The target is a sulfotransferase domain-containing protein from a Gammaproteobacteria bacterium.

Target sequence: MFETLKEFNNIVISGPQRSGTRIAARIVVEDAKKIYIDEKDLNYHDFRLLEWYLDRGNVVIQCPGLCHLLHRITTSSTLIIMTIRPIEEILASEVRCWNDQSKLIELYKYGYSNGVISRIKYDFWNNHQKPILNERAREINYQSLERHPLFIKDRKNFRWDQTQ

Starting binder: DSIALFGLYILHQYLVRAEKLFIKANNKKNKKEIKKELKKLMKEIKKALKDIKKGKLTGKETVKTIEKLYDKLSDIYDKVKK

The two are predicted to dock like this:
């Protein structure tokens, strides 16, 4: 993983909510020594801001809200990483973090749960986005992050699960 | 068809975003024009939802539709953010 990170000017990290995109980005930033761009810096959904930061270069961008547009990132200098987490673990994390029903209410009227949404996003990634991105697509298994020293430190110091 | 399900999910999310922008537009001098654009966009999104449900779009057409409607939503977002 780390040698691959050095081959690319930019790194984009995305995935379903509660799949570990923030901690994956933090680990990648530490190893790649690039500038961290948080989803807040993209107003969560602004693809044009994403393109603006990529054009500047030398960035690691965490953007779970742009998971549906990853295939539009066409520069060869940008690595795209999808965080992979079992649906059951995503649901368990959702229960711990989203007891506040306000976010769920927005999509309930259309019949969506986070488990359904995450499955739909992974299917789209596997069947459509990954083939287009080809050698610029990578996957990080959430479980592989749990042994990293930064993951262990962040777990003890604050409840970052609440922010994904 | 996984692309169709994805398209329905994304377009429903776009409706939620458009509804939020409709409320925020009340704080802008040009609110009447922005609200008119948002109503037109929401009609386009609802038509796309219907077409996908009826099987009228291929997978490629669905992806292109999502991208086109995202760009329109993004243009209106910029007007409300200013």
């Amino acid at each position: 993983m780390f040698e691959t990170l050095k081959e690319f000017n930019n790194i984009v990290i995305s995935g379903p909510q509660r799949s570990g995109t923030r901690i994956a980005a933090r680990i990648v930033v530490e190893d790649a020594k690039k500038i961290y761009i948080d989803e807040k810096d993209l107003n969560y959904h602004d693809f044009r801001l994403l393109e603006w930061y990529l054009d500047r270069g030398n960035v690691v961008i965490q953007c779970p809200g742009l998971c549906h547009l990853l295939h539009r990132i066409t520069t060869s200098s940008t690595l795209i990483i999808m965080t992979i987490r079992p649906i059951e673990e995503i649901l368990a994390s959702e229960v711990r973090c989203w007891n506040d029903q306000s976010k769920l209410i927005e999509l309930y009227k259309y019949g969506y749960s986070n488990g359904v949404i995450s499955r739909i996003k992974y299917d789209f990634w596997n069947n459509h986005q990954k083939p287009i991105l080809n050698e610029r697509a990578r996957e990080i298994n959430y479980q592989s992050l749990e042994r990293h020293p930064l993951f262990i430190k962040d777990r003890k110091n604050f409840r970052w699960d609440q922010t994904q | 068809d996984s692309i169709a399900l994805f398209g329905l999910y994304i377009l429903h999310q776009y409706l939620v975003r458009a509804e939020k922008l409709f409320i925020k537009a009340n704080n802008k001098k040009n609110k009447k024009e922005i609200k008119k654009e948002l109503k037109k966009l929401m009609k386009e999104i609802k038509k796309a939802l219907k077409d996908i449900k009826k099987g009228k779009l291929t997978g490629k057409e669905t992806v292109k539709t999502i991208e086109k409607l995202y760009d329109k939503l993004s243009d209106i977002y910029d007007k409300v953010k200013k």

Every structure and every effect on binding described here comes from computation, not from an experiment.

The first candidate changes histidine 12 to tryptophan in the binder's first helix, and it is predicted to bind worse than the starting sequence, our initial working design. His12 rests against the target's Tyr110 and Tyr112 and hydrogen bonds to the latter. Tryptophan touches Tyr110 and Glu106 but gives up Tyr112. Despite new contacts elsewhere, the binder also loses others, including the salt bridge from its Glu19 to the target's Lys109. The larger ring probably fits this loop less well, so histidine stays.

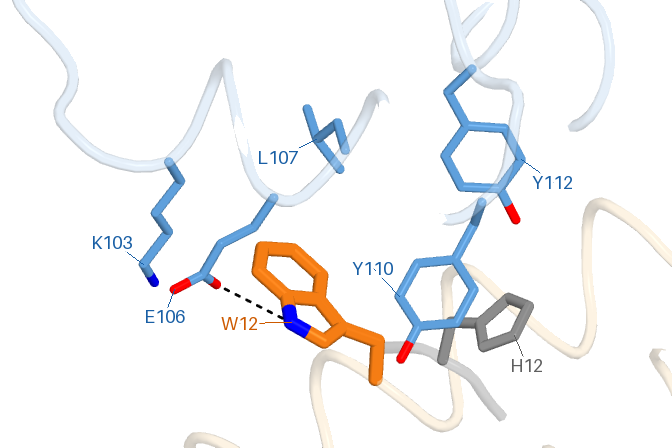
Histidine 12 to tryptophan, with the old side chain in gray, the new one in orange, and target residues including Glu106, Tyr110 and Tyr112 in blue. These views use one predicted model apiece and draw its polar contacts as dashes; only those that persist from model to model count as bonds in the text.

Next comes aspartate 71 to glutamate, in the binder's third helix. The predicted verdict is an impaired binder. Both side chains form a salt bridge with the target's Arg72, so the contacts don't explain the drop. Glutamate's longer, more flexible chain may cost more to hold in place.

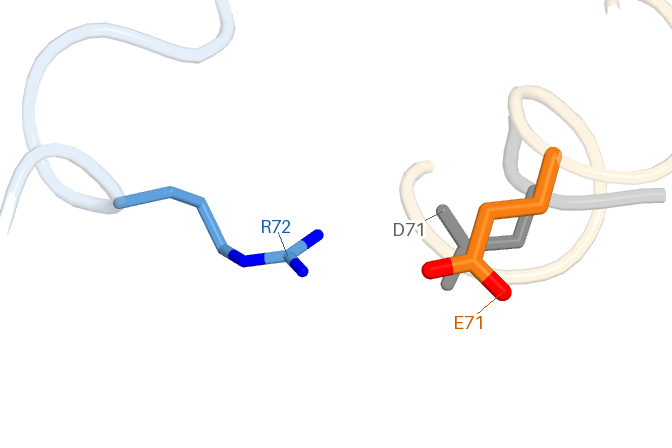
Aspartate 71 to glutamate, beside the target's Arg72.

When lysine 81 to asparagine is set against the working design, its computed binding is indistinguishable. Lys81, at the end of the third helix, only grazes the target's Asn43 and Asp46, and asparagine makes no lasting contact. The binder's Phe6 also loses touch with the target's Lys121. Little seems to depend on this lysine, and the replacement is not kept.

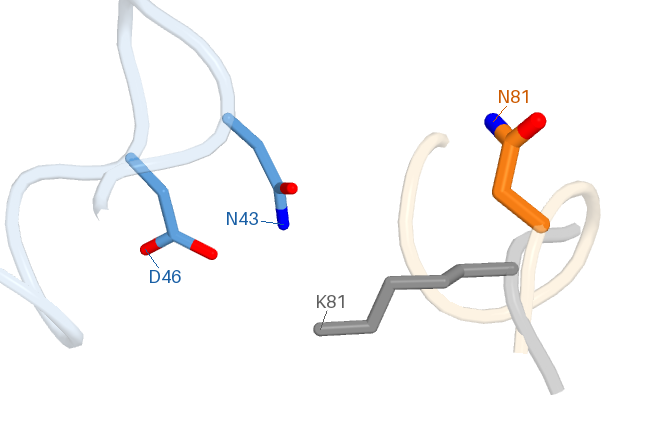
Lysine 81 to asparagine, with the target's Asn43 and Asp46.

Changing tyrosine 9 to asparagine in the first helix sends predicted binding sharply down. Tyr9 lies against the target's Tyr112, Ile117, Ile120 and Lys121, and makes a backbone hydrogen bond to Tyr112. With asparagine, the binder cannot be placed on the target with confidence, so there are no new contacts to read. One plausible cause is that a polar amide sits badly on this largely greasy patch. Asparagine is also a poor helix former.

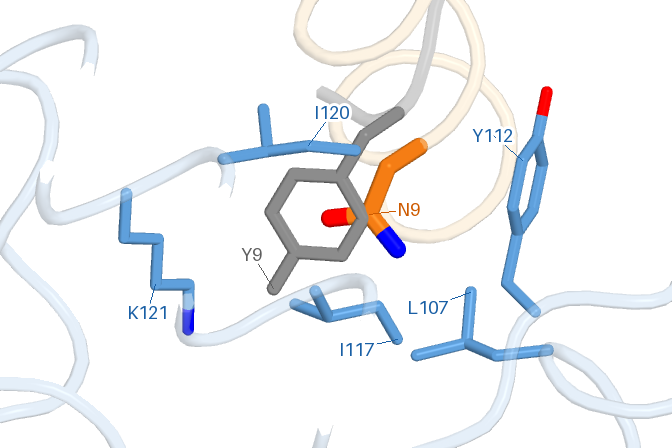
Tyrosine 9 to asparagine, with the target's Tyr112, Ile117, Ile120 and Lys121.

One helical turn away, phenylalanine 6 to glutamine comes out worse than the working design in the prediction. Phe6 nestles among the target's His68, Ile120, Lys121 and Phe124, while glutamine reaches only Ile120 and Phe124. A polar tip is probably a poor match for rings and hydrocarbon chains, and the replacement is dropped.

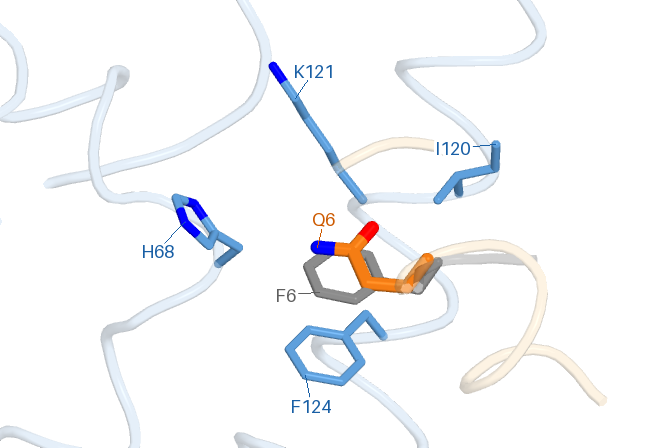
Phenylalanine 6 to glutamine, among the target's His68, Ile120, Lys121 and Phe124.

For tyrosine 9 to alanine, the computed verdict is an equivalent binder. Alanine still touches the target's Tyr112 and Ile120, but loses Ile117, Lys121 and the backbone hydrogen bond. The binder's Gln13 gains contact with the target's Leu107, while its Ser2 and Phe6 give up some contact. The ring is apparently dispensable, which suggests that asparagine's trouble was its polarity or helix preference rather than its size. With nothing gained overall, tyrosine remains.

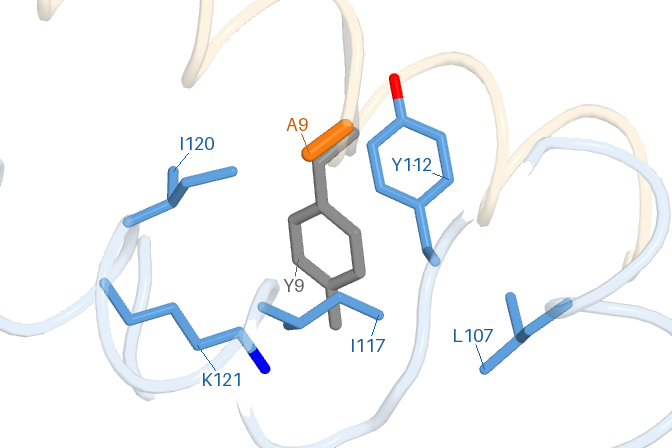
Tyrosine 9 to alanine, with the target's Leu107, Tyr112, Ile117, Ile120 and Lys121.

The neighboring replacement, isoleucine 10 to alanine, is modelled as superior to the working design. Ile10 leans on the target's His68, whereas alanine has no steady partner, and the binder's Tyr9 gains a hydrogen bond to the target's Lys121. Trimming a branched side chain may let the helix settle more comfortably, and alanine itself favors helices. Ala10 joins the working design.

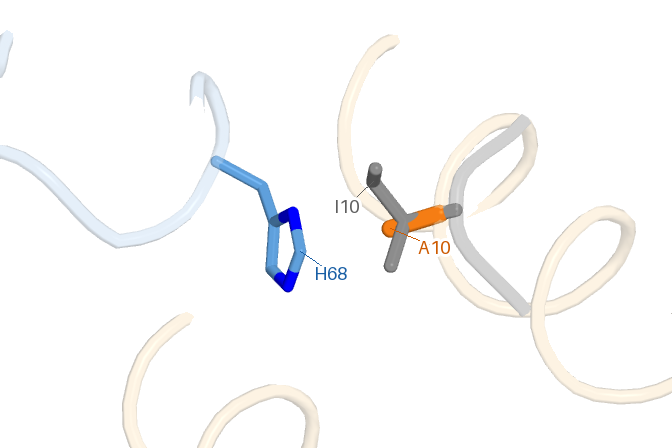
Isoleucine 10 to alanine, beside the target's His68.

Aspartate takes the place of glutamate 67 in the third helix, and expected binding stays flat. Either acid hydrogen bonds to the target's His71 and lies against Arg72, so the shorter one seems able to do the same job. Elsewhere, the binder's Lys81 gains a salt bridge with the target's Asp46, while the bond from its Tyr9 to Lys121 disappears. Glu67 stays.

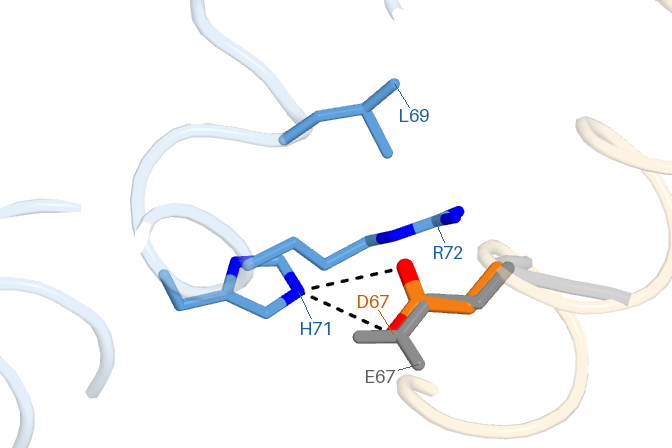
Glutamate 67 to aspartate, with the target's Leu69, His71 and Arg72.

Glutamate 19 to lysine, in the first helix, is predicted to do worse than the working design. Glu19 forms a salt bridge with the target's Lys109, and lysine trades that for a hydrogen bond to Tyr110. The adjacent bridge from the binder's Lys20 to the target's Glu106 goes too, as does the bond from its Tyr9 to Lys121. Reversing the charge likely upsets a complementary arrangement in which each partner supplies an acid and a base.

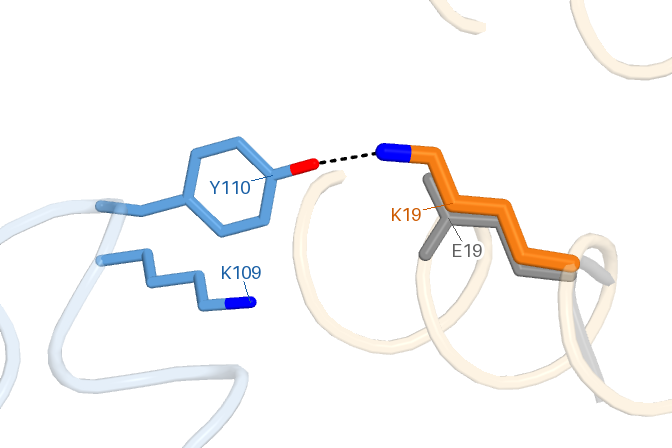
Glutamate 19 to lysine, with the target's Lys109 and Tyr110.

With phenylalanine 6 to methionine, the prediction is an improved binder. Methionine keeps the same target neighbors: His68, Ile120, Lys121 and Phe124. The binder's Ser2 adds contact with the target's Asn127, and its Tyr9 loses the hydrogen bond to Lys121. Those changes hardly explain the gain, but a flexible nonpolar chain may mold to the site better than a rigid ring. Glutamine is similarly flexible and fared worse, so nonpolar character probably matters. Met6 is carried forward.

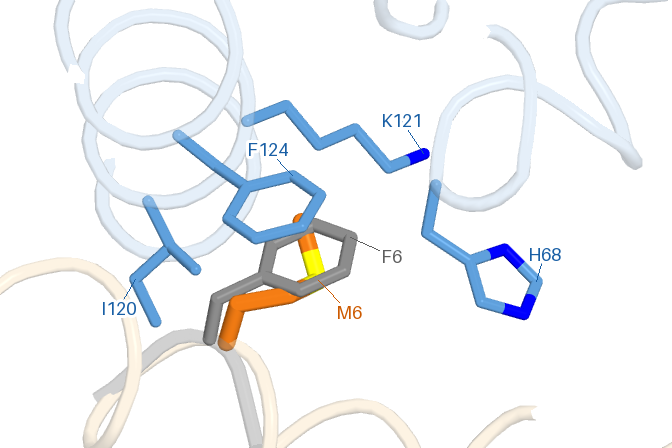
Phenylalanine 6 to methionine, among the target's His68, Ile120, Lys121 and Phe124.

Tyrosine 9 to phenylalanine is compared with the updated working design, and the two cannot be told apart in computed binding. Phenylalanine preserves the backbone hydrogen bond to the target's Tyr112 and the contacts with Tyr112, Ile117, Ile120 and Lys121, although the binder's Tyr70 slips away from the target's Leu66. The hydroxyl appears to add little, and the replacement is not adopted.

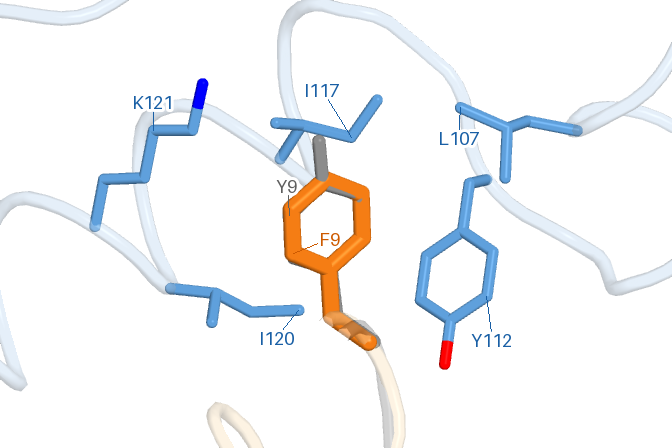
Tyrosine 9 to phenylalanine, with the target's Tyr112, Ile117, Ile120 and Lys121.

Further along the first helix, isoleucine 23 to lysine leaves predicted binding level. Neither residue makes steady contact with the target, which probably explains why even a switch from greasy to charged goes unnoticed. Ile23 remains.

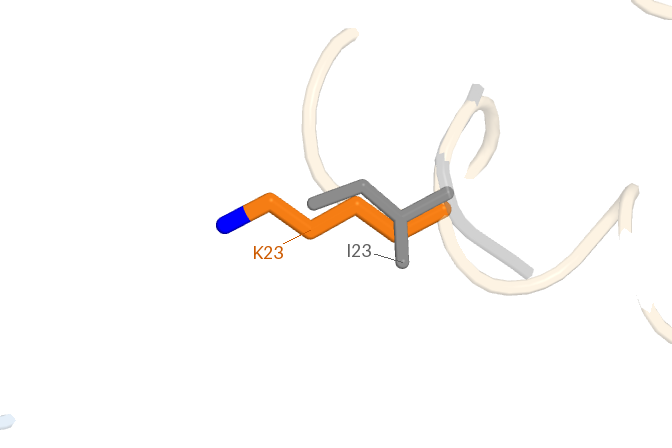
Isoleucine 23 to lysine, with no target residue close enough to draw.

Isoleucine 3 to serine, near the start of that helix, is predicted to bind better than the working design. Ile3 presses against the target's Phe124 and His128, which serine only brushes. The binder also loses Ser2's hydrogen bond to the target's Asn127 and Tyr14's packing against His68, so the contacts offer no explanation for the gain. Perhaps a small polar residue suits the helix's beginning better than a bulky one. Ser3 enters the working design.

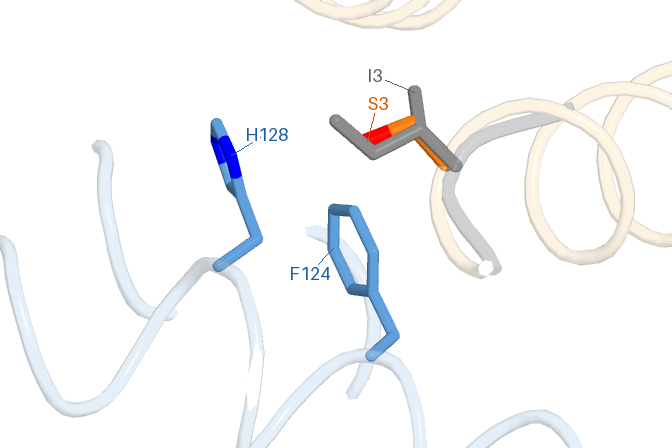
Isoleucine 3 to serine, beside the target's Phe124 and His128.

For asparagine 27 to glycine, at the far end of the first helix, the model's verdict is an equivalent binder. The position has no stable target contact before or after. Glycine can loosen a helix, but no such cost shows here, and the working design is unchanged.

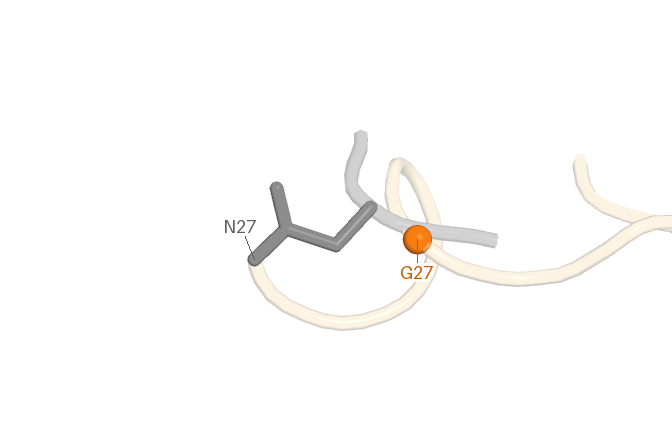
Asparagine 27 to glycine, with no target residue near enough to show.

Tyrosine 9 to phenylalanine returns, now alongside Ser3, and its predicted binding is again indistinguishable from the working design's. The ring meets the same target residues, Tyr112, Ile117, Ile120 and Lys121, and the backbone hydrogen bond holds. The hydroxyl once more looks optional, and Tyr9 stays.

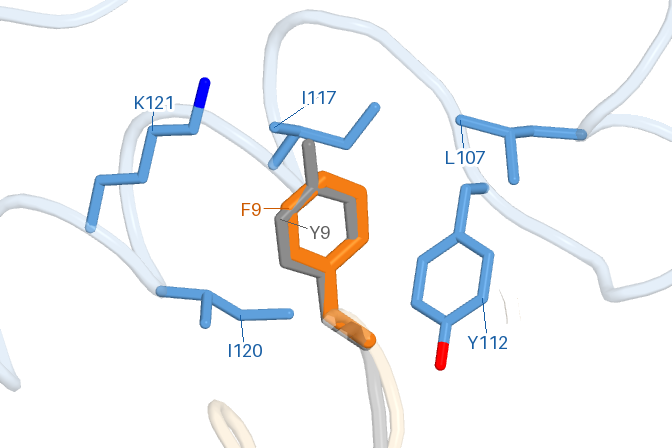
Tyrosine 9 to phenylalanine in the Ser3 design, with the target's Tyr112, Ile117, Ile120 and Lys121.

The best design overall combines isoleucine 3 to serine, phenylalanine 6 to methionine and isoleucine 10 to alanine. It is predicted to bind far better than the starting binder, with a confidently modelled interface.

Final binder: DSSALMGLYALHQYLVRAEKLFIKANNKKNKKEIKKELKKLMKEIKKALKDIKKGKLTGKETVKTIEKLYDKLSDIYDKVKK

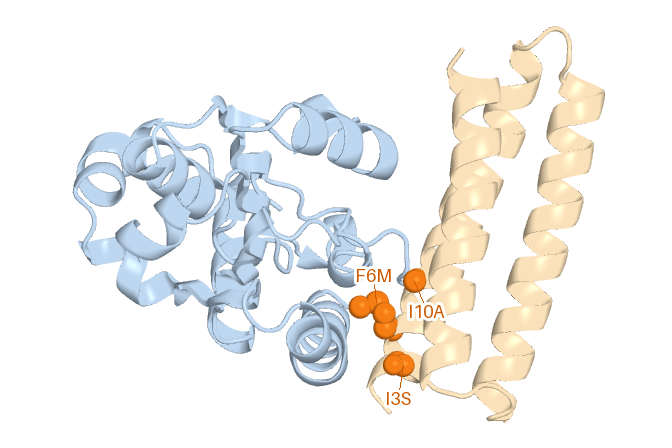
The final complex, with the target in pale blue, the binder in pale orange, and the side chains that differ from the start as orange spheres.

On the binder's first helix, the predictions favor nonpolar side chains facing the target's patch around Ile120 and Phe124. Methionine does best of those tried at position 6, while tyrosine, phenylalanine and alanine all serve at position 9. Polar amides are best avoided at both. Nearby, small residues at positions 3 and 10 are preferred to isoleucine, even though they touch the target less. Against the target's loop from Glu106 to Tyr112, the predictions favor histidine over tryptophan at binder position 12, and glutamate over lysine at 19, next to the salt bridge made by Lys20.

On the third helix, they favor acids facing the target's His71 and Arg72: either glutamate or aspartate at position 67, and the shorter aspartate at 71. The binder's Val63 and Tyr70 add packing, and its Asp75 and Asp78 pair with the target's Arg48, though none of these was varied. Positions 23, 27 and 81 are indifferent to the replacements tried. Overall, the predictions favor a snug nonpolar center without excess bulk beside it, flanked by charges that complement the target's.